The starting design is a 71-residue minibinder that lays its second and third helices against a mostly helical face of its target, a DksA/TraR C4-type zinc finger domain-containing protein from Microbacteriaceae.

Starting design: SDAEEFERLANELERELREALAAAPGDDDRERRKIRSFLSLLQSFRRRATNPRSRRMRIRQIRALLSVFSR

Target: MTPGTLTATERRRLRELLHKKRLATKEQQAALGDVMNDIRDARTDTQADDEHDPEGPTMSSEWSRITGLQGEAEGELLEIDRALNRLDDGSFGVCARCGNPIGVERLKARPTTELCISCARLAESG

Modelled complex:
């Protein structure tokens, strides 16, 4: 299989989609950072420990969730950059595990995927 | 009022998140987990918006998140 299973127009549109997704993910990171700063600032601005201690475990849970979401965004940015590199070097659309084509419909839905549906299914077995 | 503003913004963010969840590809577990985490975070915001100070903080947080999902 060759990269030619995607038209030049399809490759251009997928590159645009990846850049759009990259921007959206960076904006998501910024918004999460604002939420974290706001939580930190609220604790700094108040003196009433008892008033905020009932929220302590919940706020810690929120902090953990926000940190996890930031980690997910970081991973997504790496995947996007890898996909853009694969567009640049001509290997985009080739399954990293088996070498078969990934397929245009799968790439439209998941432009950062490195696995065809068969290999992706094996990774999800259970 | 802040209570009315909180409810309006929280409902708007929830709507955007559920629309994003419905639009997520069926086998994209990472995207669905991410959106569900935002929904859980919003539910926590709802539980903790119980006085004027906490409502103002949660309104700021929801606005920051809406700027991402309403574009």
């Amino acid at each position: 299989m060759t990269p030619g299973t995607l038209t030049a127009t399809e490759r251009r549109r997928l590159r645009e989609l990846l850049h759009k997704k990259r921007l959206a993910t960076k904006e998501q990171q910024a918004a999460l950072g604002d939420v974290m700063n706001d939580i930190r600032d609220a604790r700094t601005d108040t003196q009433a420990d008892d008033e905020h201690d009932p929220e302590g475990p919940t706020m810690s849970s929120e902090w953990s969730r926000i940190t996890g979401l930031q980690g997910e965004a970081e991973g997504e940015l790496l995947e996007i950059d890898r996909a853009l590199n694969r567009l640049d070097d001509g290997s985009f659309g080739v399954c990293a595990r088996c070498g078969n084509p990934i397929g245009v419909e799968r790439l439209k839905a998941r432009p950062t995927t490195e696995l065809c549906i068969s290999c992706a299914r094996l990774a999800e077995s259970g | 009022s802040d209570a009315e503003e909180f409810e309006r913004l929280a409902n708007e963010l929830e709507r955007e998140l559920r629309e994003a969840l419905a639009a997520a590809p069926g086998d994209d577990d990472r995207e669905r987990r991410k959106i569900r985490s935002f929904l859980s975070l919003l539910q926590s915001f709802r539980r903790r918006a119980t006085n004027p100070r906490s409502r103002r903080m949660r309104i700021r947080q929801i606005r920051a998140l809406l700027s991402v999902f309403s574009r």

The binder's Phe38 and Leu41 rest against the target's Leu32, Ile66 and Leu69, with salt bridges on either side. All structures and outcomes here are computed predictions, not laboratory measurements. Residues belong to the binder unless marked as the target's.

## Round 1

Q: Asp27 forms a salt bridge with target Arg110, and Ser44 hydrogen-bonds to target Glu62. What happens with threonine in place of Asp27 and tyrosine in place of Ser44?

A: The modelled interaction gets much weaker. Thr27 keeps only a backbone hydrogen bond, while Tyr44 bonds to the backbone of target Thr58 instead of Glu62. Either lost pairing could be responsible.

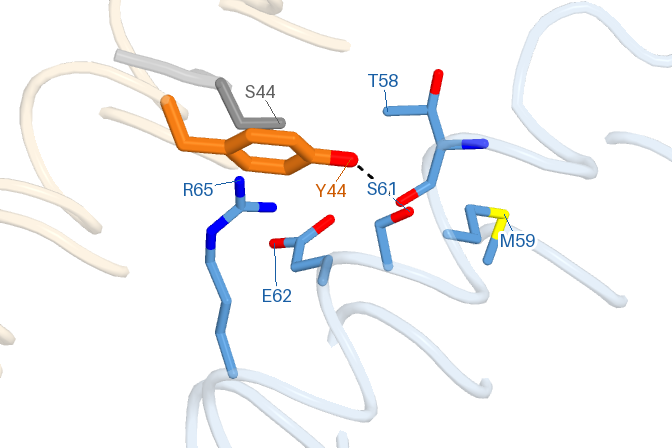
Tyrosine (orange) in place of Ser44 (gray), with target Thr58, Glu62 and Arg65 (blue). These views use one predicted model apiece and draw its polar contacts as dashes; a bond that most other predictions lack is treated as absent in the text.

## Round 2

Q: Phe38 touches target Gln28, Leu32 and Leu69; Phe45, target Glu62; and Arg48, target Glu55 and Thr58. How about alanine in place of Phe38, valine in place of Phe45 and phenylalanine in place of Arg48?

A: This weakens the modelled interaction. Phe48 still meets target Thr58, but Ala38 loses steady contact and Val45 hardly reaches target Glu62. The smaller side chains probably leave gaps.

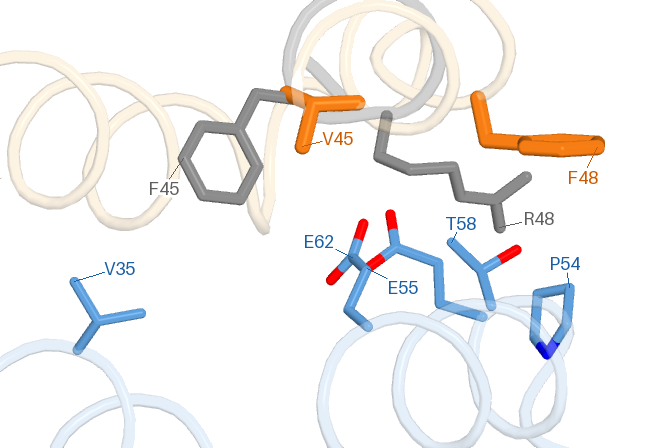
Phenylalanine in place of Arg48 and valine in place of Phe45, with target Glu55, Thr58 and Glu62.

## Round 3

Q: Ser37 lies against target Arg65 and Leu69, and Leu41 against target Glu62 and Ile66. What does tyrosine in place of each do?

A: The modelled interaction becomes far weaker. No reliable binding arrangement emerges, so crowding by the rings is only a guess.

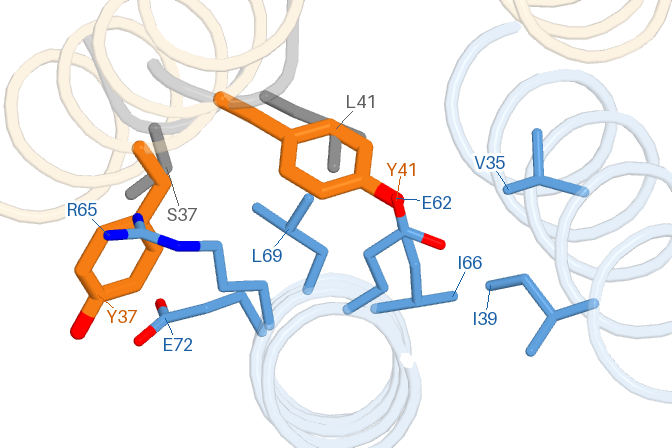
Tyrosines in place of Ser37 and Leu41, with target Arg65, Ile66 and Leu69.

## Round 4

Q: Arg30 pairs with target Glu79, and Phe38 covers target Leu32 and Leu69. What follows from glutamate in place of Arg30 and alanine in place of Phe38?

A: A much weaker modelled interaction results. Neither new residue holds a contact. Glutamate probably suits this acidic patch poorly, compounding the loss of the ring.

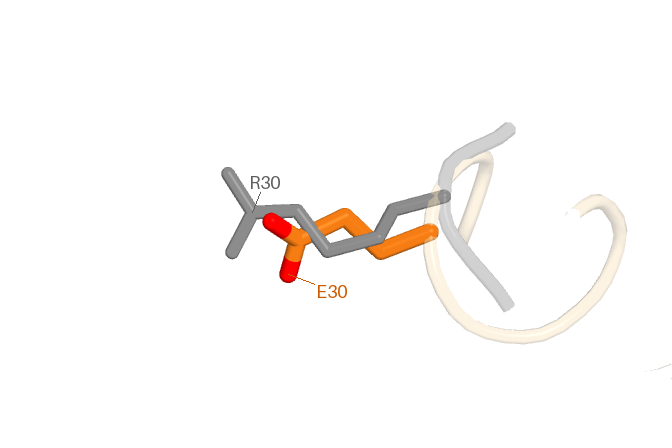
Glutamate in place of Arg30, with the old binder overlaid on the new pose and no target residue near enough to draw.

## Round 5

Q: Phe38 sits on the target's leucines, Arg53 touches target Thr46, and Ala64 grazes target Ala31 and Asp34. What about tyrosine in place of Phe38 and lysines in place of Arg53 and Ala64?

A: The modelled interaction gets stronger, and all three substitutions carry forward. Tyr38 retains both leucine contacts, Lys53 has no steady partner, and Lys64 reaches target Asp34. Positive charge beside that acid may help, but no substitution is tested alone.

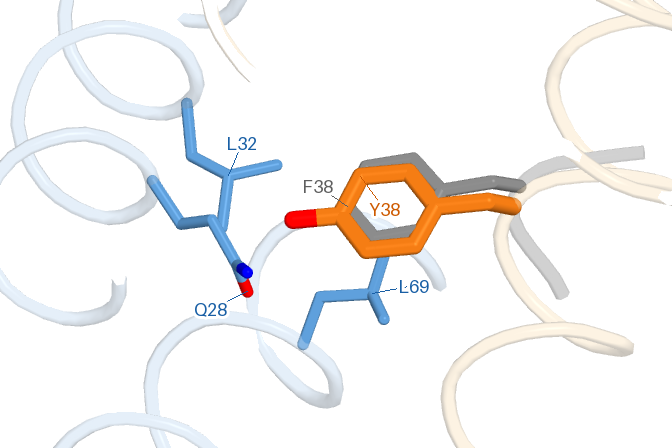
Tyrosine in place of Phe38, with target Gln28, Leu32 and Leu69.

## Round 6

Q: Ser40 meets target Arg65, and Val68 meets target Glu27 and Gln28. How do glutamate in place of Ser40 and proline in place of Val68 fare?

A: The modelled interaction stays about level with the best design so far, so neither is kept. Both positions retain their contacts. Proline may be tolerated because the helix is nearly at its end.

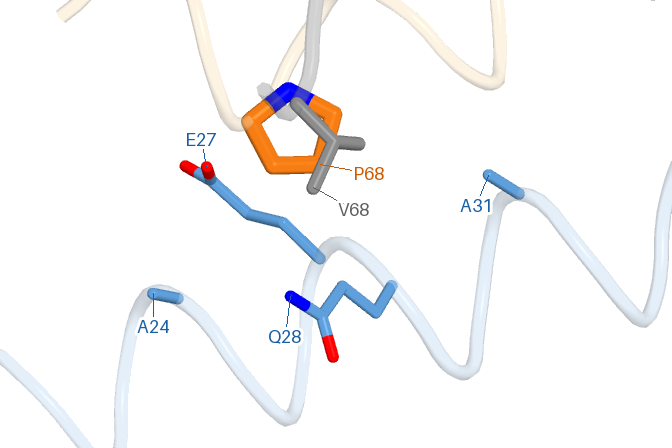
Proline in place of Val68, with target Glu27 and Gln28.

## Round 7

Q: Arg33 brushes target Glu72, and Arg58 pairs with target Glu62. What comes of glutamine in place of Arg33 and lysine in place of Arg58?

A: Little changes in the modelled interaction, and neither is adopted. Lys58 preserves the salt bridge, while Gln33 gives up a contact that is apparently marginal.

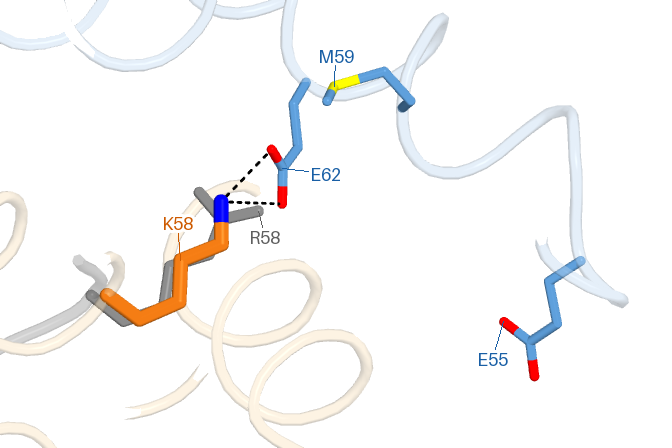
Lysine in place of Arg58, with target Glu55, Met59 and Glu62.

## Round 8

Q: Tyr38 covers the target's leucines, Leu41 nestles among target Glu62, Arg65 and Ile66, and Arg58 pairs with that glutamate. What about phenylalanine in place of Tyr38, tyrosine in place of Leu41 and methionine in place of Arg58?

A: The modelled interaction weakens sharply. The binder cannot be placed with confidence, so contacts offer no explanation. Tyr41, shared with round 3, is the likeliest cause.

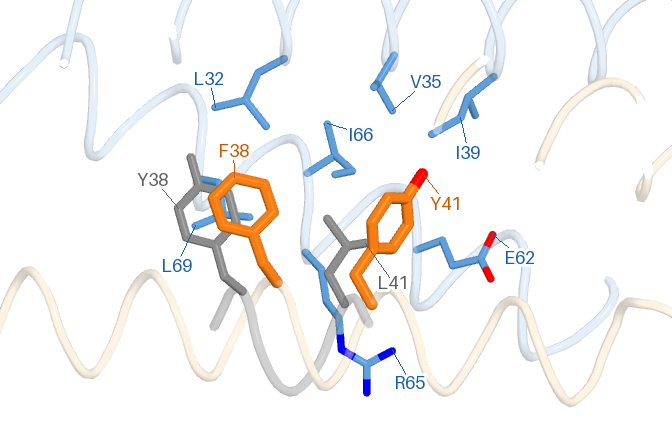
Tyrosine in place of Leu41 and phenylalanine in place of Tyr38, with target Leu32, Ile66 and Leu69.

## Round 9

Q: Asp29 has no steady partner, and loop residue Asn51 skims target Asp50. What do glycine in place of Asp29 and threonine in place of Asn51 do?

A: They leave the modelled interaction much the same and are not kept. Neither holds a contact, suggesting that both positions are peripheral.

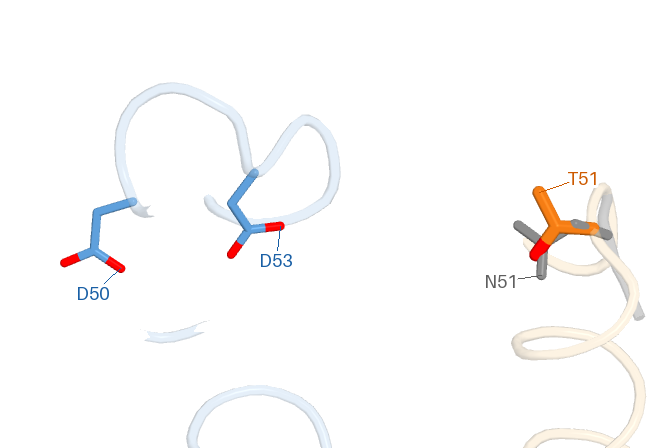
Threonine in place of Asn51, with target Asp50 and Asp53.

## Round 10

Q: Arg30 pairs with target Glu79, Phe45 leans on target Glu62, and Arg71 lacks a lasting contact. How about lysine in place of Arg30, serine in place of Phe45 and valine in place of Arg71?

A: The modelled interaction gets weaker. Lys30 keeps the salt bridge and Val71 stays unengaged, but Ser45 scarcely reaches the target. Lost packing at position 45 is a plausible reason.

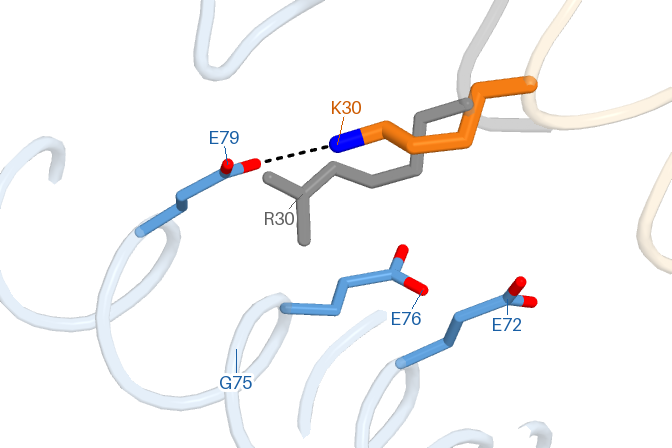
Lysine in place of Arg30, with target Glu72, Glu76 and Glu79.

## Round 11

Q: With Arg30 again on target Glu79 and Phe45 on target Glu62, what do glutamate in place of Arg30 and methionine in place of Phe45 bring?

A: They bring a weaker modelled interaction. Met45 finds target Val35, but Glu30 loses the salt bridge. As in round 4, the charge reversal probably contributes.

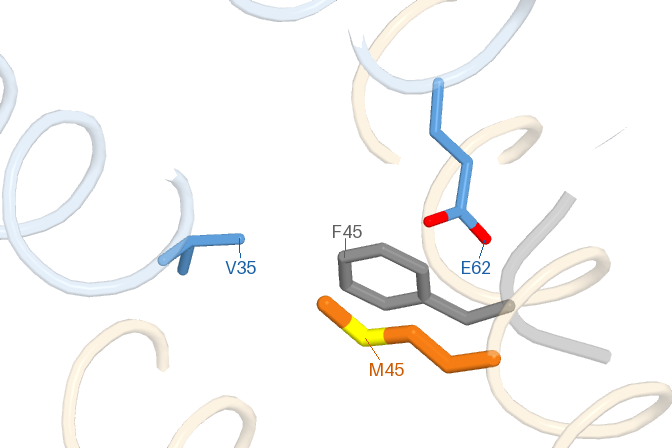
Methionine in place of Phe45, with target Val35 and Glu62.

## Round 12

Q: Lys34 pairs with target Glu76, and Ser40 touches target Arg65. What happens with arginine in place of Lys34 and asparagine in place of Ser40?

A: The modelled interaction holds roughly steady, and neither carries forward. Both contacts persist, probably because each substitution preserves the side chain's charge or polarity.

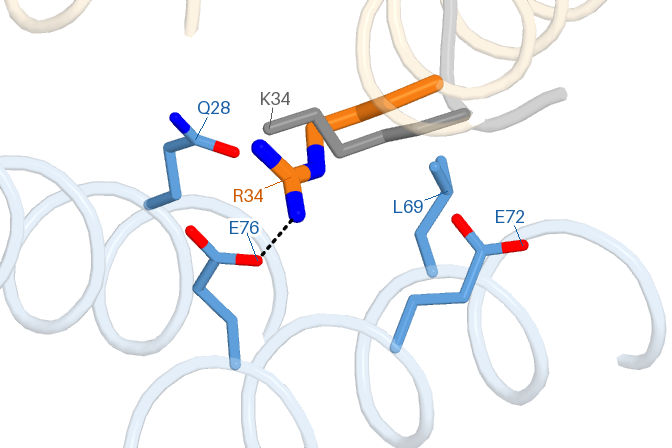
Arginine in place of Lys34, with target Gln28, Glu72 and Glu76.

## Round 13

Q: Ser37 rests on target Leu69, and Met57 on target Asp38 and Ala42. How do glycine in place of Ser37 and phenylalanine in place of Met57 fare?

A: The modelled interaction strengthens, and both join the best design so far. Phe57 keeps the same partners, Gly37 only grazes the target, and Arg30 gains packing against target Gly75 and Glu76. The ring may fit better, or glycine may let the helix settle.

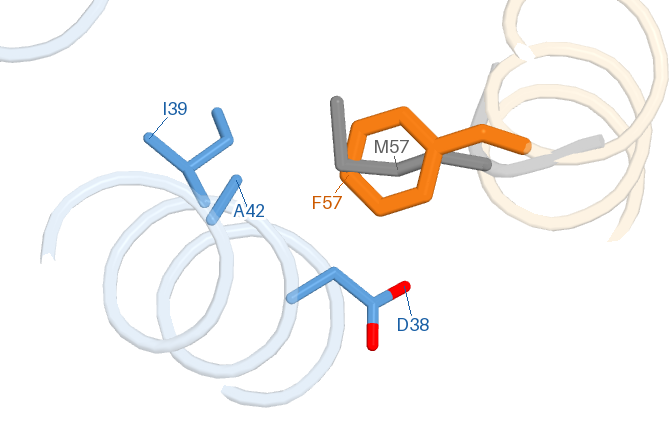
Phenylalanine in place of Met57, with target Asp38, Ile39 and Ala42.

## Round 14

Q: Lys34 bonds to target Gln28 and Glu76, Arg48 to target Thr58 and Glu62, and Arg58 also to target Glu62. What about isoleucine in place of Lys34, glycine in place of Arg48 and glutamate in place of Arg58?

A: The modelled interaction is about unchanged, and none is kept. Their salt bridges vanish, and Glu58 faces a like charge. New bonds from Arg30 to target Glu76 and from Tyr38 to target Gln28 may compensate, though the contacts don't fully explain this tolerance.

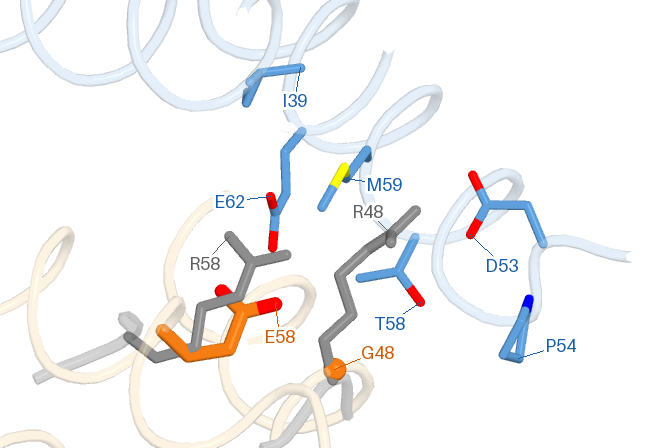
Glycine in place of Arg48 and glutamate in place of Arg58, with target Thr58, Met59 and Glu62.

## Round 15

Q: Arg30 now pairs with target Glu72 and Glu79, while Phe57 covers target Asp38 and Ala42. What follows from aspartate in place of Arg30 and arginine in place of Phe57?

A: The modelled interaction comes out weaker. Asp30 pairs with target Arg110 instead, and Arg57 keeps only target Ala42. The new salt bridge apparently cannot offset these losses.

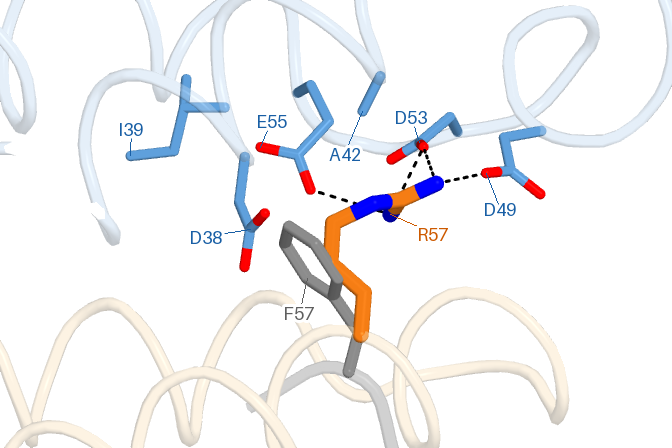
Arginine in place of Phe57, with target Asp38, Ile39 and Ala42.

## Round 16

Q: Phe57 lies on target Asp38 and Ala42, and Leu65 on target Val35. What do tyrosine in place of Phe57 and arginine in place of Leu65 do?

A: They make the modelled interaction far weaker. The binder shifts, Tyr57 loses target Ala42, Arg65 moves to target Ala31, and Arg60 loses its salt bridge to target Asp38. A charge on the nonpolar patch may unseat the third helix, although tyrosine could contribute.

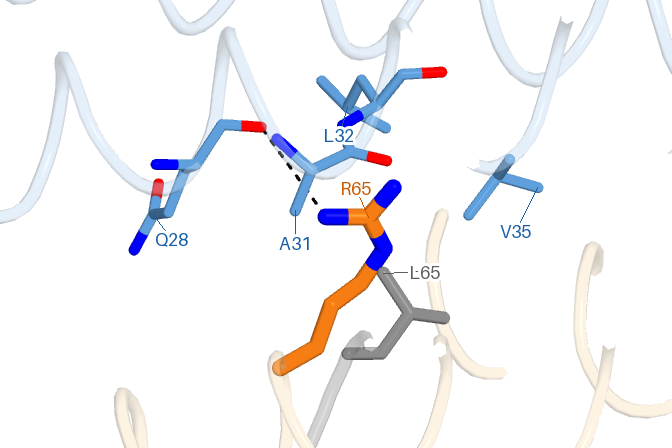
Arginine in place of Leu65, with target Ala31, Leu32 and Val35.

## What the predictions favor

The best design comes from round 13 and carries Gly37, Tyr38, Lys53, Phe57 and Lys64. Its interface is confidently predicted, and its modelled interaction is far stronger than the starting design's.

Final design: SDAEEFERLANELERELREALAAAPGDDDRERRKIRGYLSLLQSFRRRATNPKSRRFRIRQIRKLLSVFSR

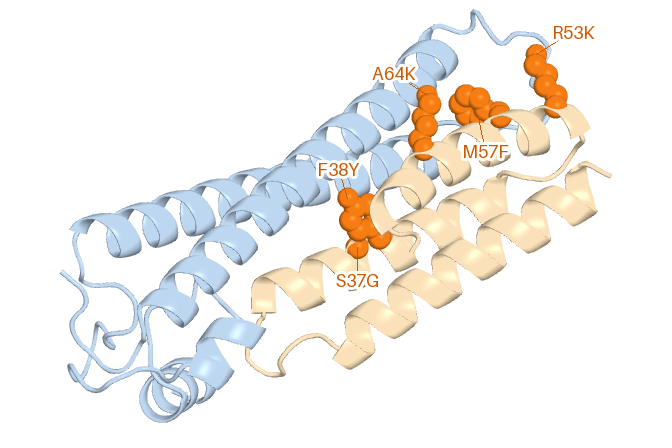
The final complex, with the target pale blue, the binder pale orange and substituted side chains as orange spheres.

The predictions favor substantial, largely nonpolar side chains at the centre: an aromatic ring at 38 over target Leu32 and Leu69, leucine at 41 against target Ile66, phenylalanines at 45 and 57 against target Glu62 and Ala42 respectively, and leucine at 65 on target Val35. Glycine is accommodated at 37.

Around that centre they favor positive charge facing the target's acids, most consistently at 30 near target Glu79, and possibly at 60 and 64 near target Asp38. The salt bridges from 34, 48 and 58 appear more dispensable.

Because substitutions always come in groups, these preferences are inferences. The changes to avoid appear to be an acid at 30, small side chains at 38 or 45, tyrosine at 41 and, less certainly, arginine at 65 or threonine at 27 combined with tyrosine at 44.